The target was a YdhG-like domain-containing protein from Streptococcus.

Target sequence: MKEDSQAVKNYIDMHHVAHRDFLLRLRSMIKAYLPSSCEGIAWSMPSYWQNTYLIHFQAFKHHVNVYVGPEAVAYLQENYPELSFTKRGFQLRYDQEIPTNPLRAVCQWQLQKYGDNDEA

Starting nanobody (both chains are numbered sequentially): QVQLQESGGGLVQAGGSLKLSCTASGLIRRIQVSGWFRQIARKKREFVASINDMIGFTNYLDSVKGRFIISRDDAKNTLYLQMNSLKPEDTAVYYCAATRGDEEYFKDGKVDYWGQGTQVTVSS

A model of the two together, with the target as the first chain:
């Protein structure tokens, strides 16, 4: 994956102005928790890659899907059962606060599990 | 090394169904896209379907949309292709494929790993 921060910015800018601040904050938090990751667009959504894809988010009209994969969902269900889970991630409404602790925890989990080349 | 093993091929009458399986083993943690290609005799391998292993998004060859369903069992590291409403032109060797790279390269056949293939024959 090639670093393409402009493509992620363009993705956010194409969404409703009322949702852009939420999406910018989410992006900012993911970049802070995954500081060595490559940022860009994959599957038509913002994606973060370090040795493999670790996290994506996809903005919809009324919510955002955060994708982390089913193993990470199992981890989050055990530790942060209050999240709104899907099979492969969780959902955030634009009118809620971004849950800082679960997001940081899952980013750290993804890095520890998948972020290291010596596993290959 | 990732090893891919297909199963589920065979002979079926037109209008029938088959479900193909592909089990992955080895260093599989970095696989991002999995899918199926097919090779009709004396033709190039063609893309059939793909799935992103993390987000579950799928893509299909236009001629199989609505008839074929790709899916994945993450616990078993197994990829499936449910093939419904089969036609004689679906007759081919079906190959499981996987890549650590982006989906756009996958559809062009730039994959890291191939299975050995399983024959599907659809009789009229």
């Amino acid at each position: 994956m090639k670093e393409d921060s402009q493509a992620v910015k363009n993705y956010i800018d194409m969404h409703h102005v009322a949702h852009r601040d939420f999406l910018l904050r989410l992006r900012s938090m993911i970049k802070a928790y995954l500081p060595s990751s490559c940022e860009g667009i994959a599957w038509s959504m913002p994606s973060y890659w370090q040795n493999t894809y670790l996290i994506h988010f996809q903005a919809f009209k009324h919510h955002v899907n955060v994708y982390v994969g089913p193993e990470a969902v199992a981890y989050l269900q055990e530790n942060y059962p209050e999240l709104s889970f899907t099979k492969r991630g969780f959902q955030l409404r634009y009118d809620q606060e971004i849950p800082t602790n679960p997001l940081r925890a899952v980013c750290q989990w993804q890095l520890q599990k998948y972020g290291d080349n010596d596993e290959a | 090394q990732v090893q891919l093993q297909e199963s589920g091929g065979g002979l079926v009458q037109a209008g029938g169904s088959l479900k193909l399986s592909c089990t992955a083993s080895g260093l599989i943690r970095r696989i991002q896209v999995s899918g199926w290609f097919r090779q009709i005799a004396r033709k190039k391998r063609e893309f059939v379907a793909s799935i992103n292993d993390m987000i579950g998004f799928t893509n299909y060859l236009d001629s199989v949309k609505g008839r074929f369903i790709i899916s994945r069992d993450d616990a078993k590291n197994t990829l499936y292709l449910q093939m419904n409403s089969l036609k004689p032109e679906d007759t081919a060797v079906y190959y499981c494929a996987a890549t650590r790279g982006d989906e756009e390269y996958f559809k062009d056949g730039k994959v890291d790993y191939w299975g050995q293939g399983t024959q599907v024959t659809v009789s009229s």

All structures and binding effects described here were computed, and none were measured.

The first mutant, R30I/N52K/F57D, was predicted to be an impaired binder. In the starting design, which served as the template, binder Arg30 in CDR1 only grazed the target. In CDR2, Asn52 lay against target Trp43, and Phe57 against target Trp43, Met45, Gln58 and Tyr67. The mutant could not be placed reliably. Introducing two charges beside this largely nonpolar patch may have been costly, although the three changes were not separated.

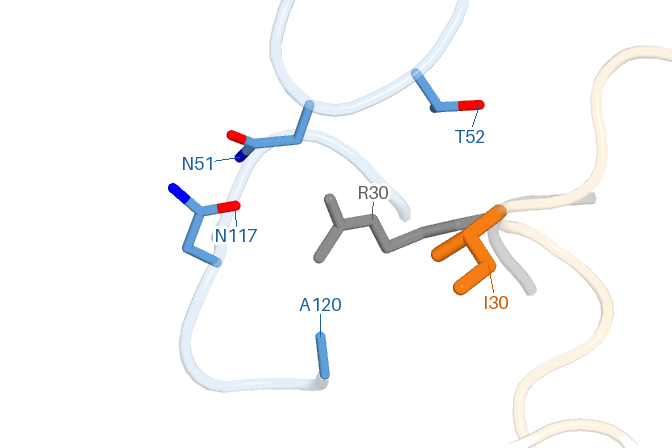
R30I near target Asn51, Thr52, Asn117 and Ala120, with the mutant laid onto the template's pose (old side chain gray, new side chain orange, target residues blue). Throughout, dashed lines are the polar contacts of just the one model drawn; the text follows the consensus of the predictions, so the two can differ.

Modelled with the target, I55D/G56D/D102I appeared to be a weaker binder than the template. Binder Ile55 had nestled among target Trp43, Met45, His56 and Tyr67, whereas Gly56 only brushed target Arg88, and Asp102 in CDR3 only brushed target Met1 and Tyr53. No dependable pose emerged. A carboxylate is expensive to bury among aromatic rings and a methionine, which made I55D a plausible but unproven cause.

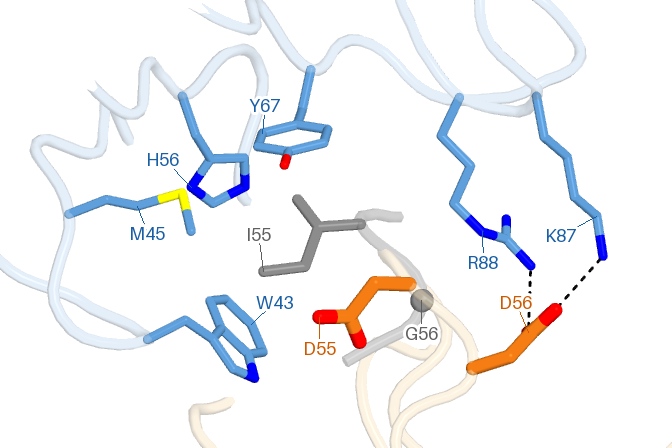
I55D/G56D with target Trp43, Met45, His56, Tyr67, Lys87 and Arg88.

The computed verdict on R30Y/Q32Y was reduced binding. Binder Gln32 had hydrogen-bonded to target Thr52 and rested on target Tyr53, while Arg30 made only marginal contact. With rigid rings replacing both flexible polar side chains, the binding mode became uncertain. Loss of the glutamine's hydrogen bond or crowding of CDR1 could have been responsible.

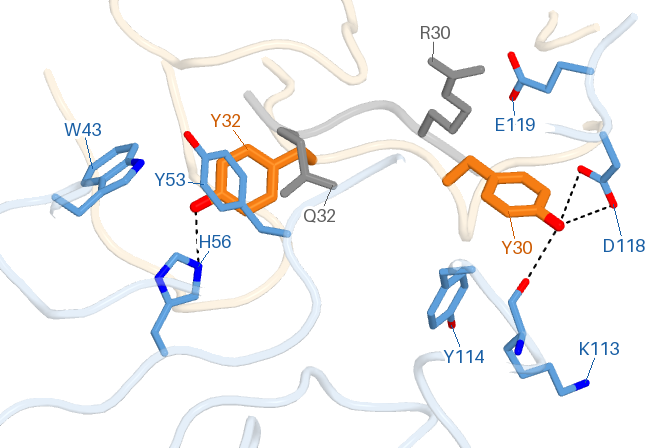
R30Y/Q32Y with target Trp43, Tyr53, His56, Lys113, Tyr114, Asp118 and Glu119.

Set against the template, F57I was predicted to bind about equally well. Isoleucine kept the hydrophobic character of the binder ring that had covered target Trp43, Met45, Gln58 and Tyr67. However, the mutant's pose was too uncertain to show whether it made the same contacts, so this was only weak evidence of tolerance. Phe57 was retained.

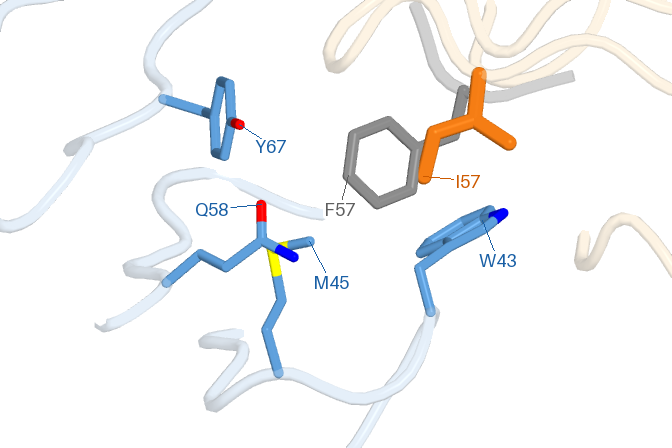
F57I with target Trp43, Met45, Gln58 and Tyr67.

When N52L/G101S/E103Q was introduced, predicted binding rose, and this mutant became the template. Binder Leu52 lay against target Trp43 as asparagine had, but offered the indole a wholly nonpolar surface. Position 101 made no lasting contact before or after, and Gln103 gave up the hydrogen bond and packing that Glu103 had made with Trp43.

Other CDR3 residues engaged instead. Binder Asp102 hydrogen-bonded to the backbone of target Met1 and packed against target Trp49, while binder Glu104 bonded to the backbone of Trp43. The binder's Val33 and Phe57 lost their packing with target Trp43 and Gln58, respectively. Either the leucine or a resettled CDR3 might have supplied the gain.

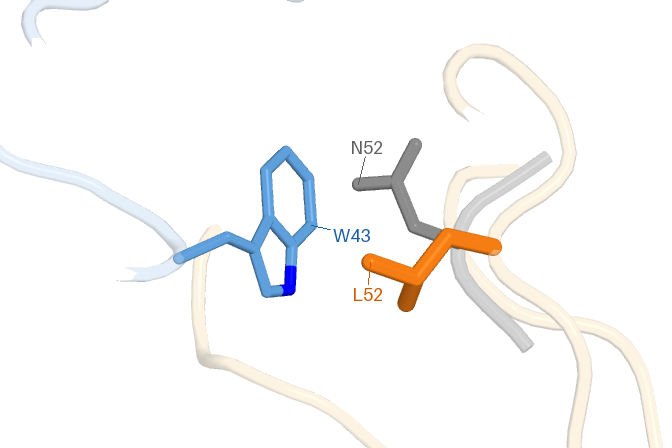
N52L beside target Trp43.

The L52F/G56E changes boosted predicted affinity and were carried forward. Where leucine had met only target Trp43, binder Phe52 also reached target Tyr53 and His56, a cluster of rings well suited to an aromatic partner. Binder Glu56 packed against target Arg88 and formed a salt bridge that glycine could not.

Binder Asp53 also paired with Arg88, whose salt bridge to framework Asp74 disappeared, and binder Gln32 gained a hydrogen bond to the backbone of target Tyr53. Some packing by binder Met54 and Phe57 was lost. Both changes added contacts, and their contributions could not be apportioned from this mutant.

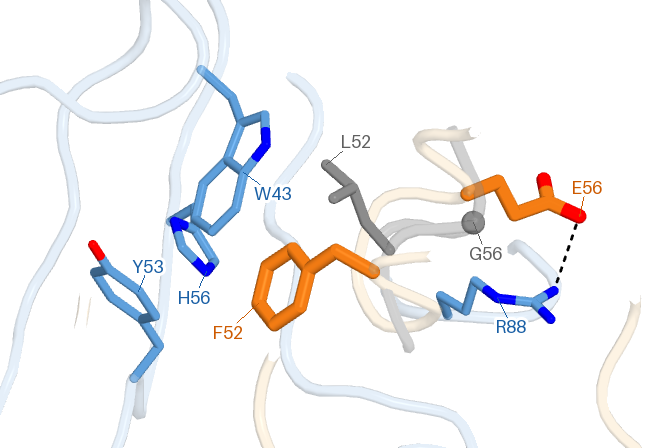
L52F/G56E with target Trp43, Tyr53, His56 and Arg88.

The T99S mutant was predicted to be a severely impaired binder. Binder Thr99, at the base of CDR3, had no persistent contact with the target, yet removing its methyl group left no reliable pose. The contacts did not explain this, though the threonine may have helped to support the loop.

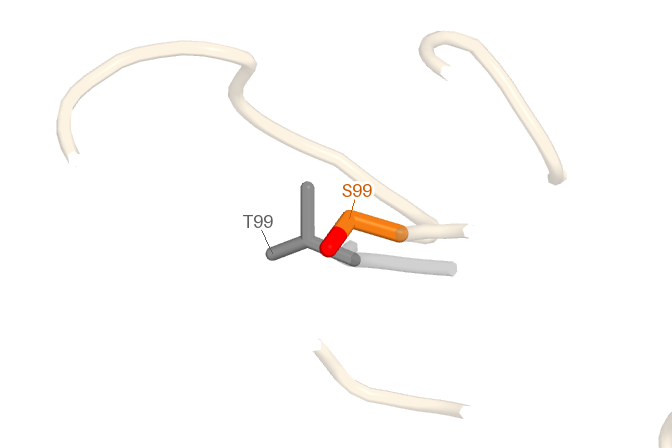
T99S, with no target residue close enough to be drawn.

In the modelled complex, F52W/D53F/D102W appeared to bind far more weakly than the template. All three changes enlarged well-engaged binder residues. Phe52 had occupied the target's aromatic cluster, Asp53 had paired with target Arg88, and Asp102 had contacted target Met1, Trp49 and Tyr53. The mutant could not be positioned with confidence, perhaps because the rings were too bulky, the two carboxylates were missed, or both.

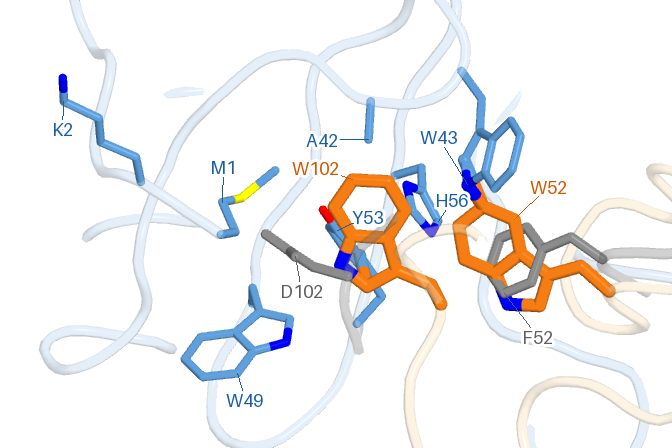
F52W/D102W with target Met1, Lys2, Ala42, Trp43, Trp49, Tyr53 and His56.

For R29N/F52Y/D102Y, the computed verdict was greatly reduced binding. Binder Arg29 had formed a salt bridge with target Asp118, whereas Asn29 only hydrogen-bonded through its backbone to target Lys113. Binder Tyr52 still packed against target Trp43 and Tyr53, but met His56 through a hydrogen bond in place of packing. Binder Tyr102 lay against Trp43 and Tyr53 and made a backbone bond to target Thr52, abandoning the aspartate's contacts with Met1 and Trp49.

Binder Ile55 and Glu104 also lost some packing. The new contacts, including a restored salt bridge between binder Asp74 and target Arg88, apparently failed to offset these losses.

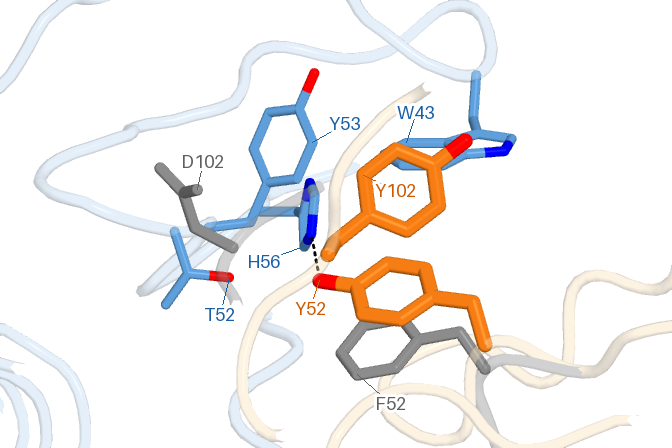
F52Y/D102Y with target Trp43, Thr52, Tyr53 and His56, with the template laid onto the mutant's pose.

Compared with the template, V33L/E56Q/Y105S was predicted to bind more tightly, and it took the template's place. Binder Gln56 still lay along target Arg88 but no longer formed a salt bridge, suggesting that this second charge pair was dispensable. Binder Val33 had grazed target Trp43, whereas Leu33 made no steady contact, and position 105 made none in either form. In CDR1, Arg30 gained packing against target Asn51, and Gln32 exchanged target Trp49 for Tyr53. These modest shifts did not clearly account for the improvement.

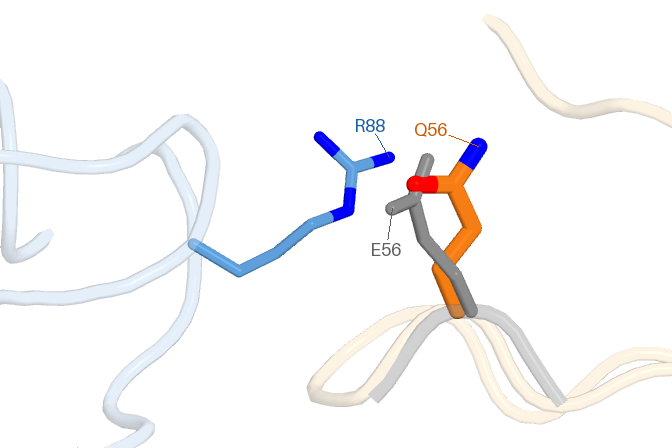
E56Q beside target Arg88.

When Q56G was made, predicted binding stayed about level, and the template kept its glutamine. Glycine scarcely reached target Arg88, binder Gln32 moved back from target Tyr53 to Trp49, and binder Met54 lost contact with target Tyr67. Because position 56 was changed alone, its packing against Arg88 appeared to contribute little.

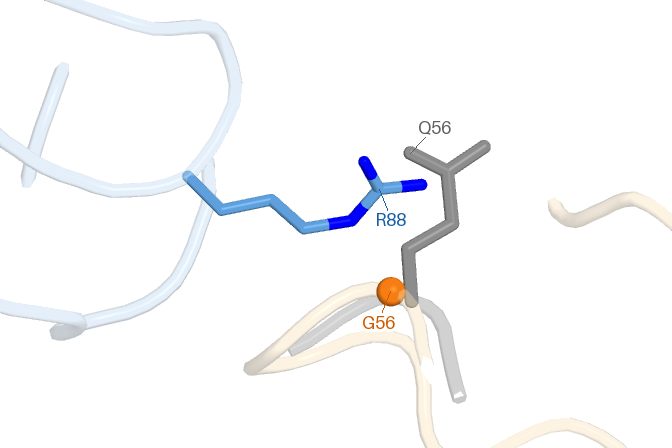
Q56G beside target Arg88.

The D53V change compromised predicted affinity. Binder Val53 kept the backbone hydrogen bond to target Arg88 and gained packing against target Pro70, but could not maintain the salt bridge. Framework Asp74 paired with Arg88 instead and also touched Pro70, while binder Met54 lost target Tyr67. This single change suggested that a carboxylate at position 53 was worth more than the added nonpolar contact.

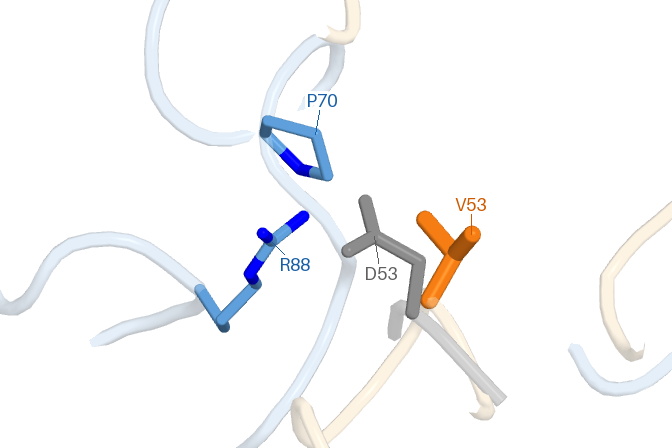
D53V with target Pro70 and Arg88.

The S34T mutant was predicted to be an improved binder and was adopted as the template. Neither serine nor threonine at this CDR1 position made sustained contact with the target, and no contacts were gained or lost elsewhere. The interface thus offered no explanation, although a β-branched side chain might have steadied the nanobody's local structure.

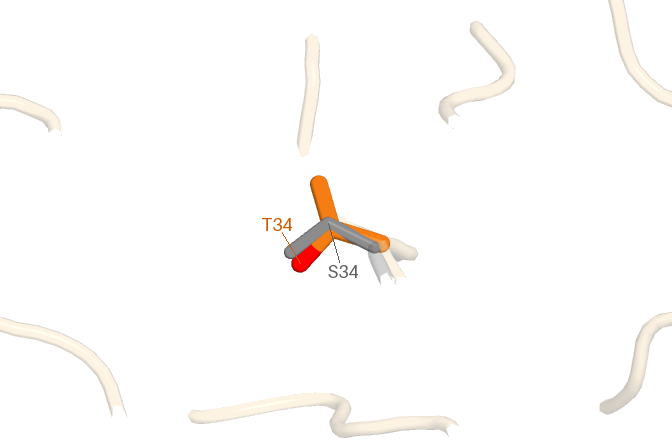
S34T, with no target residue near enough to be shown.

When modelled, F52L/D53E appeared to be a much weaker binder, and it had no trustworthy pose. Binder Phe52 had spanned target Trp43, Tyr53 and His56, of which the earlier leucine had reached only the first. Glutamate preserved the charge of binder Asp53, but its extra methylene may have misaligned the pairing with target Arg88. Either change could have contributed.

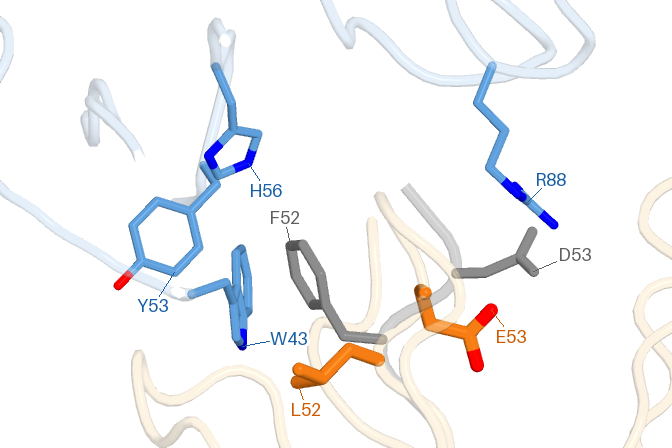
F52L/D53E with target Trp43, Tyr53, His56 and Arg88.

The computed verdict on Q32E/D53Y/Q56L was sharply reduced binding. Binder Glu32 packed against target Trp43 and Tyr53 but lost the glutamine's hydrogen bonds to Thr52 and the Tyr53 backbone, plausibly because a carboxylate lacks the amide's donor group. The tyrosine at binder position 53 kept the backbone bond to target Arg88, touched Pro70 and hydrogen-bonded to Glu71, but forfeited the salt bridge. Binder Leu56 lay along Arg88 much as glutamine had.

Binder Arg30 also shifted from target Asn51 and Thr52 to Tyr114, and binder Phe52 lost target Tyr53. The lost polar interactions were a likely cause, though none was isolated here.

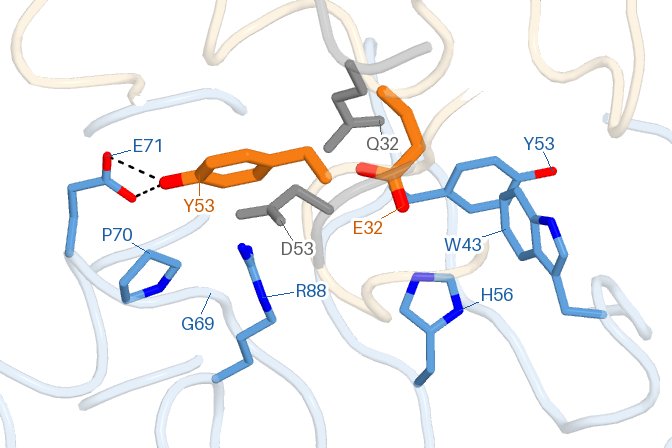
Q32E/D53Y with target Trp43, Tyr53, His56, Gly69, Pro70, Glu71 and Arg88.

The best design overall was therefore the template established by S34T, carrying V33L/S34T/N52F/G56Q/G101S/E103Q/Y105S relative to the start. It had a confidently modelled interface and was predicted to bind far better than the starting nanobody.

Final sequence: QVQLQESGGGLVQAGGSLKLSCTASGLIRRIQLTGWFRQIARKKREFVASIFDMIQFTNYLDSVKGRFIISRDDAKNTLYLQMNSLKPEDTAVYYCAATRSDQESFKDGKVDYWGQGTQVTVSS

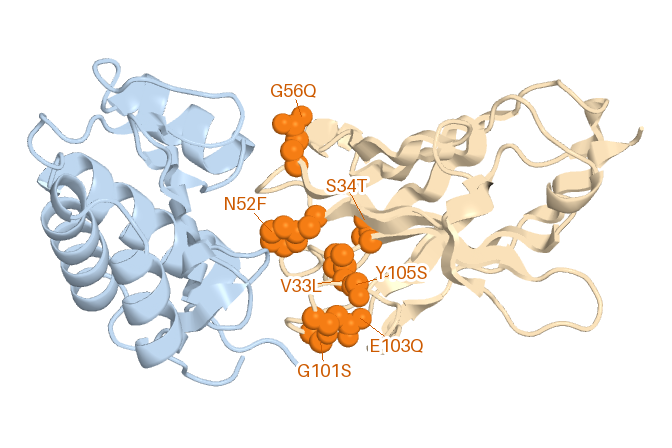
The whole final complex, with the target in pale blue, the binder in pale orange and side chains that differ from the start as orange spheres.

Taken together, the predictions favored a hydrophobic CDR2 against the target's aromatic surface. Binder Phe52 met target Trp43, Tyr53 and His56, while binder Met54, Ile55 and Phe57 covered the adjoining patch of Trp43, Met45, Leu54, His56, Tyr67 and Val68. Beside this core, the models preferred aspartate at binder position 53 to pair with target Arg88, and asked little of position 56.

Polar side chains were favored around the edges. In CDR1, Gln32 hydrogen-bonded to target Thr52 and Tyr53, and Arg29 and Arg30 bonded to the target backbone at Lys113, Tyr114 and Asn117. In CDR3, Asp102 and Glu104 engaged the backbone of target Met1 and Trp43. Threonine was preferred at binder positions 34 and 99, although neither made steady contact.

The predictions disfavored mutants that put charges at binder positions 52, 55 or 57, or large rings at 30, 32, 53 or 102, though these changes were tested only in combination. The clearest cautions came from single changes, which argued against exchanging Asp53 for a nonpolar residue or trimming Thr99 to serine.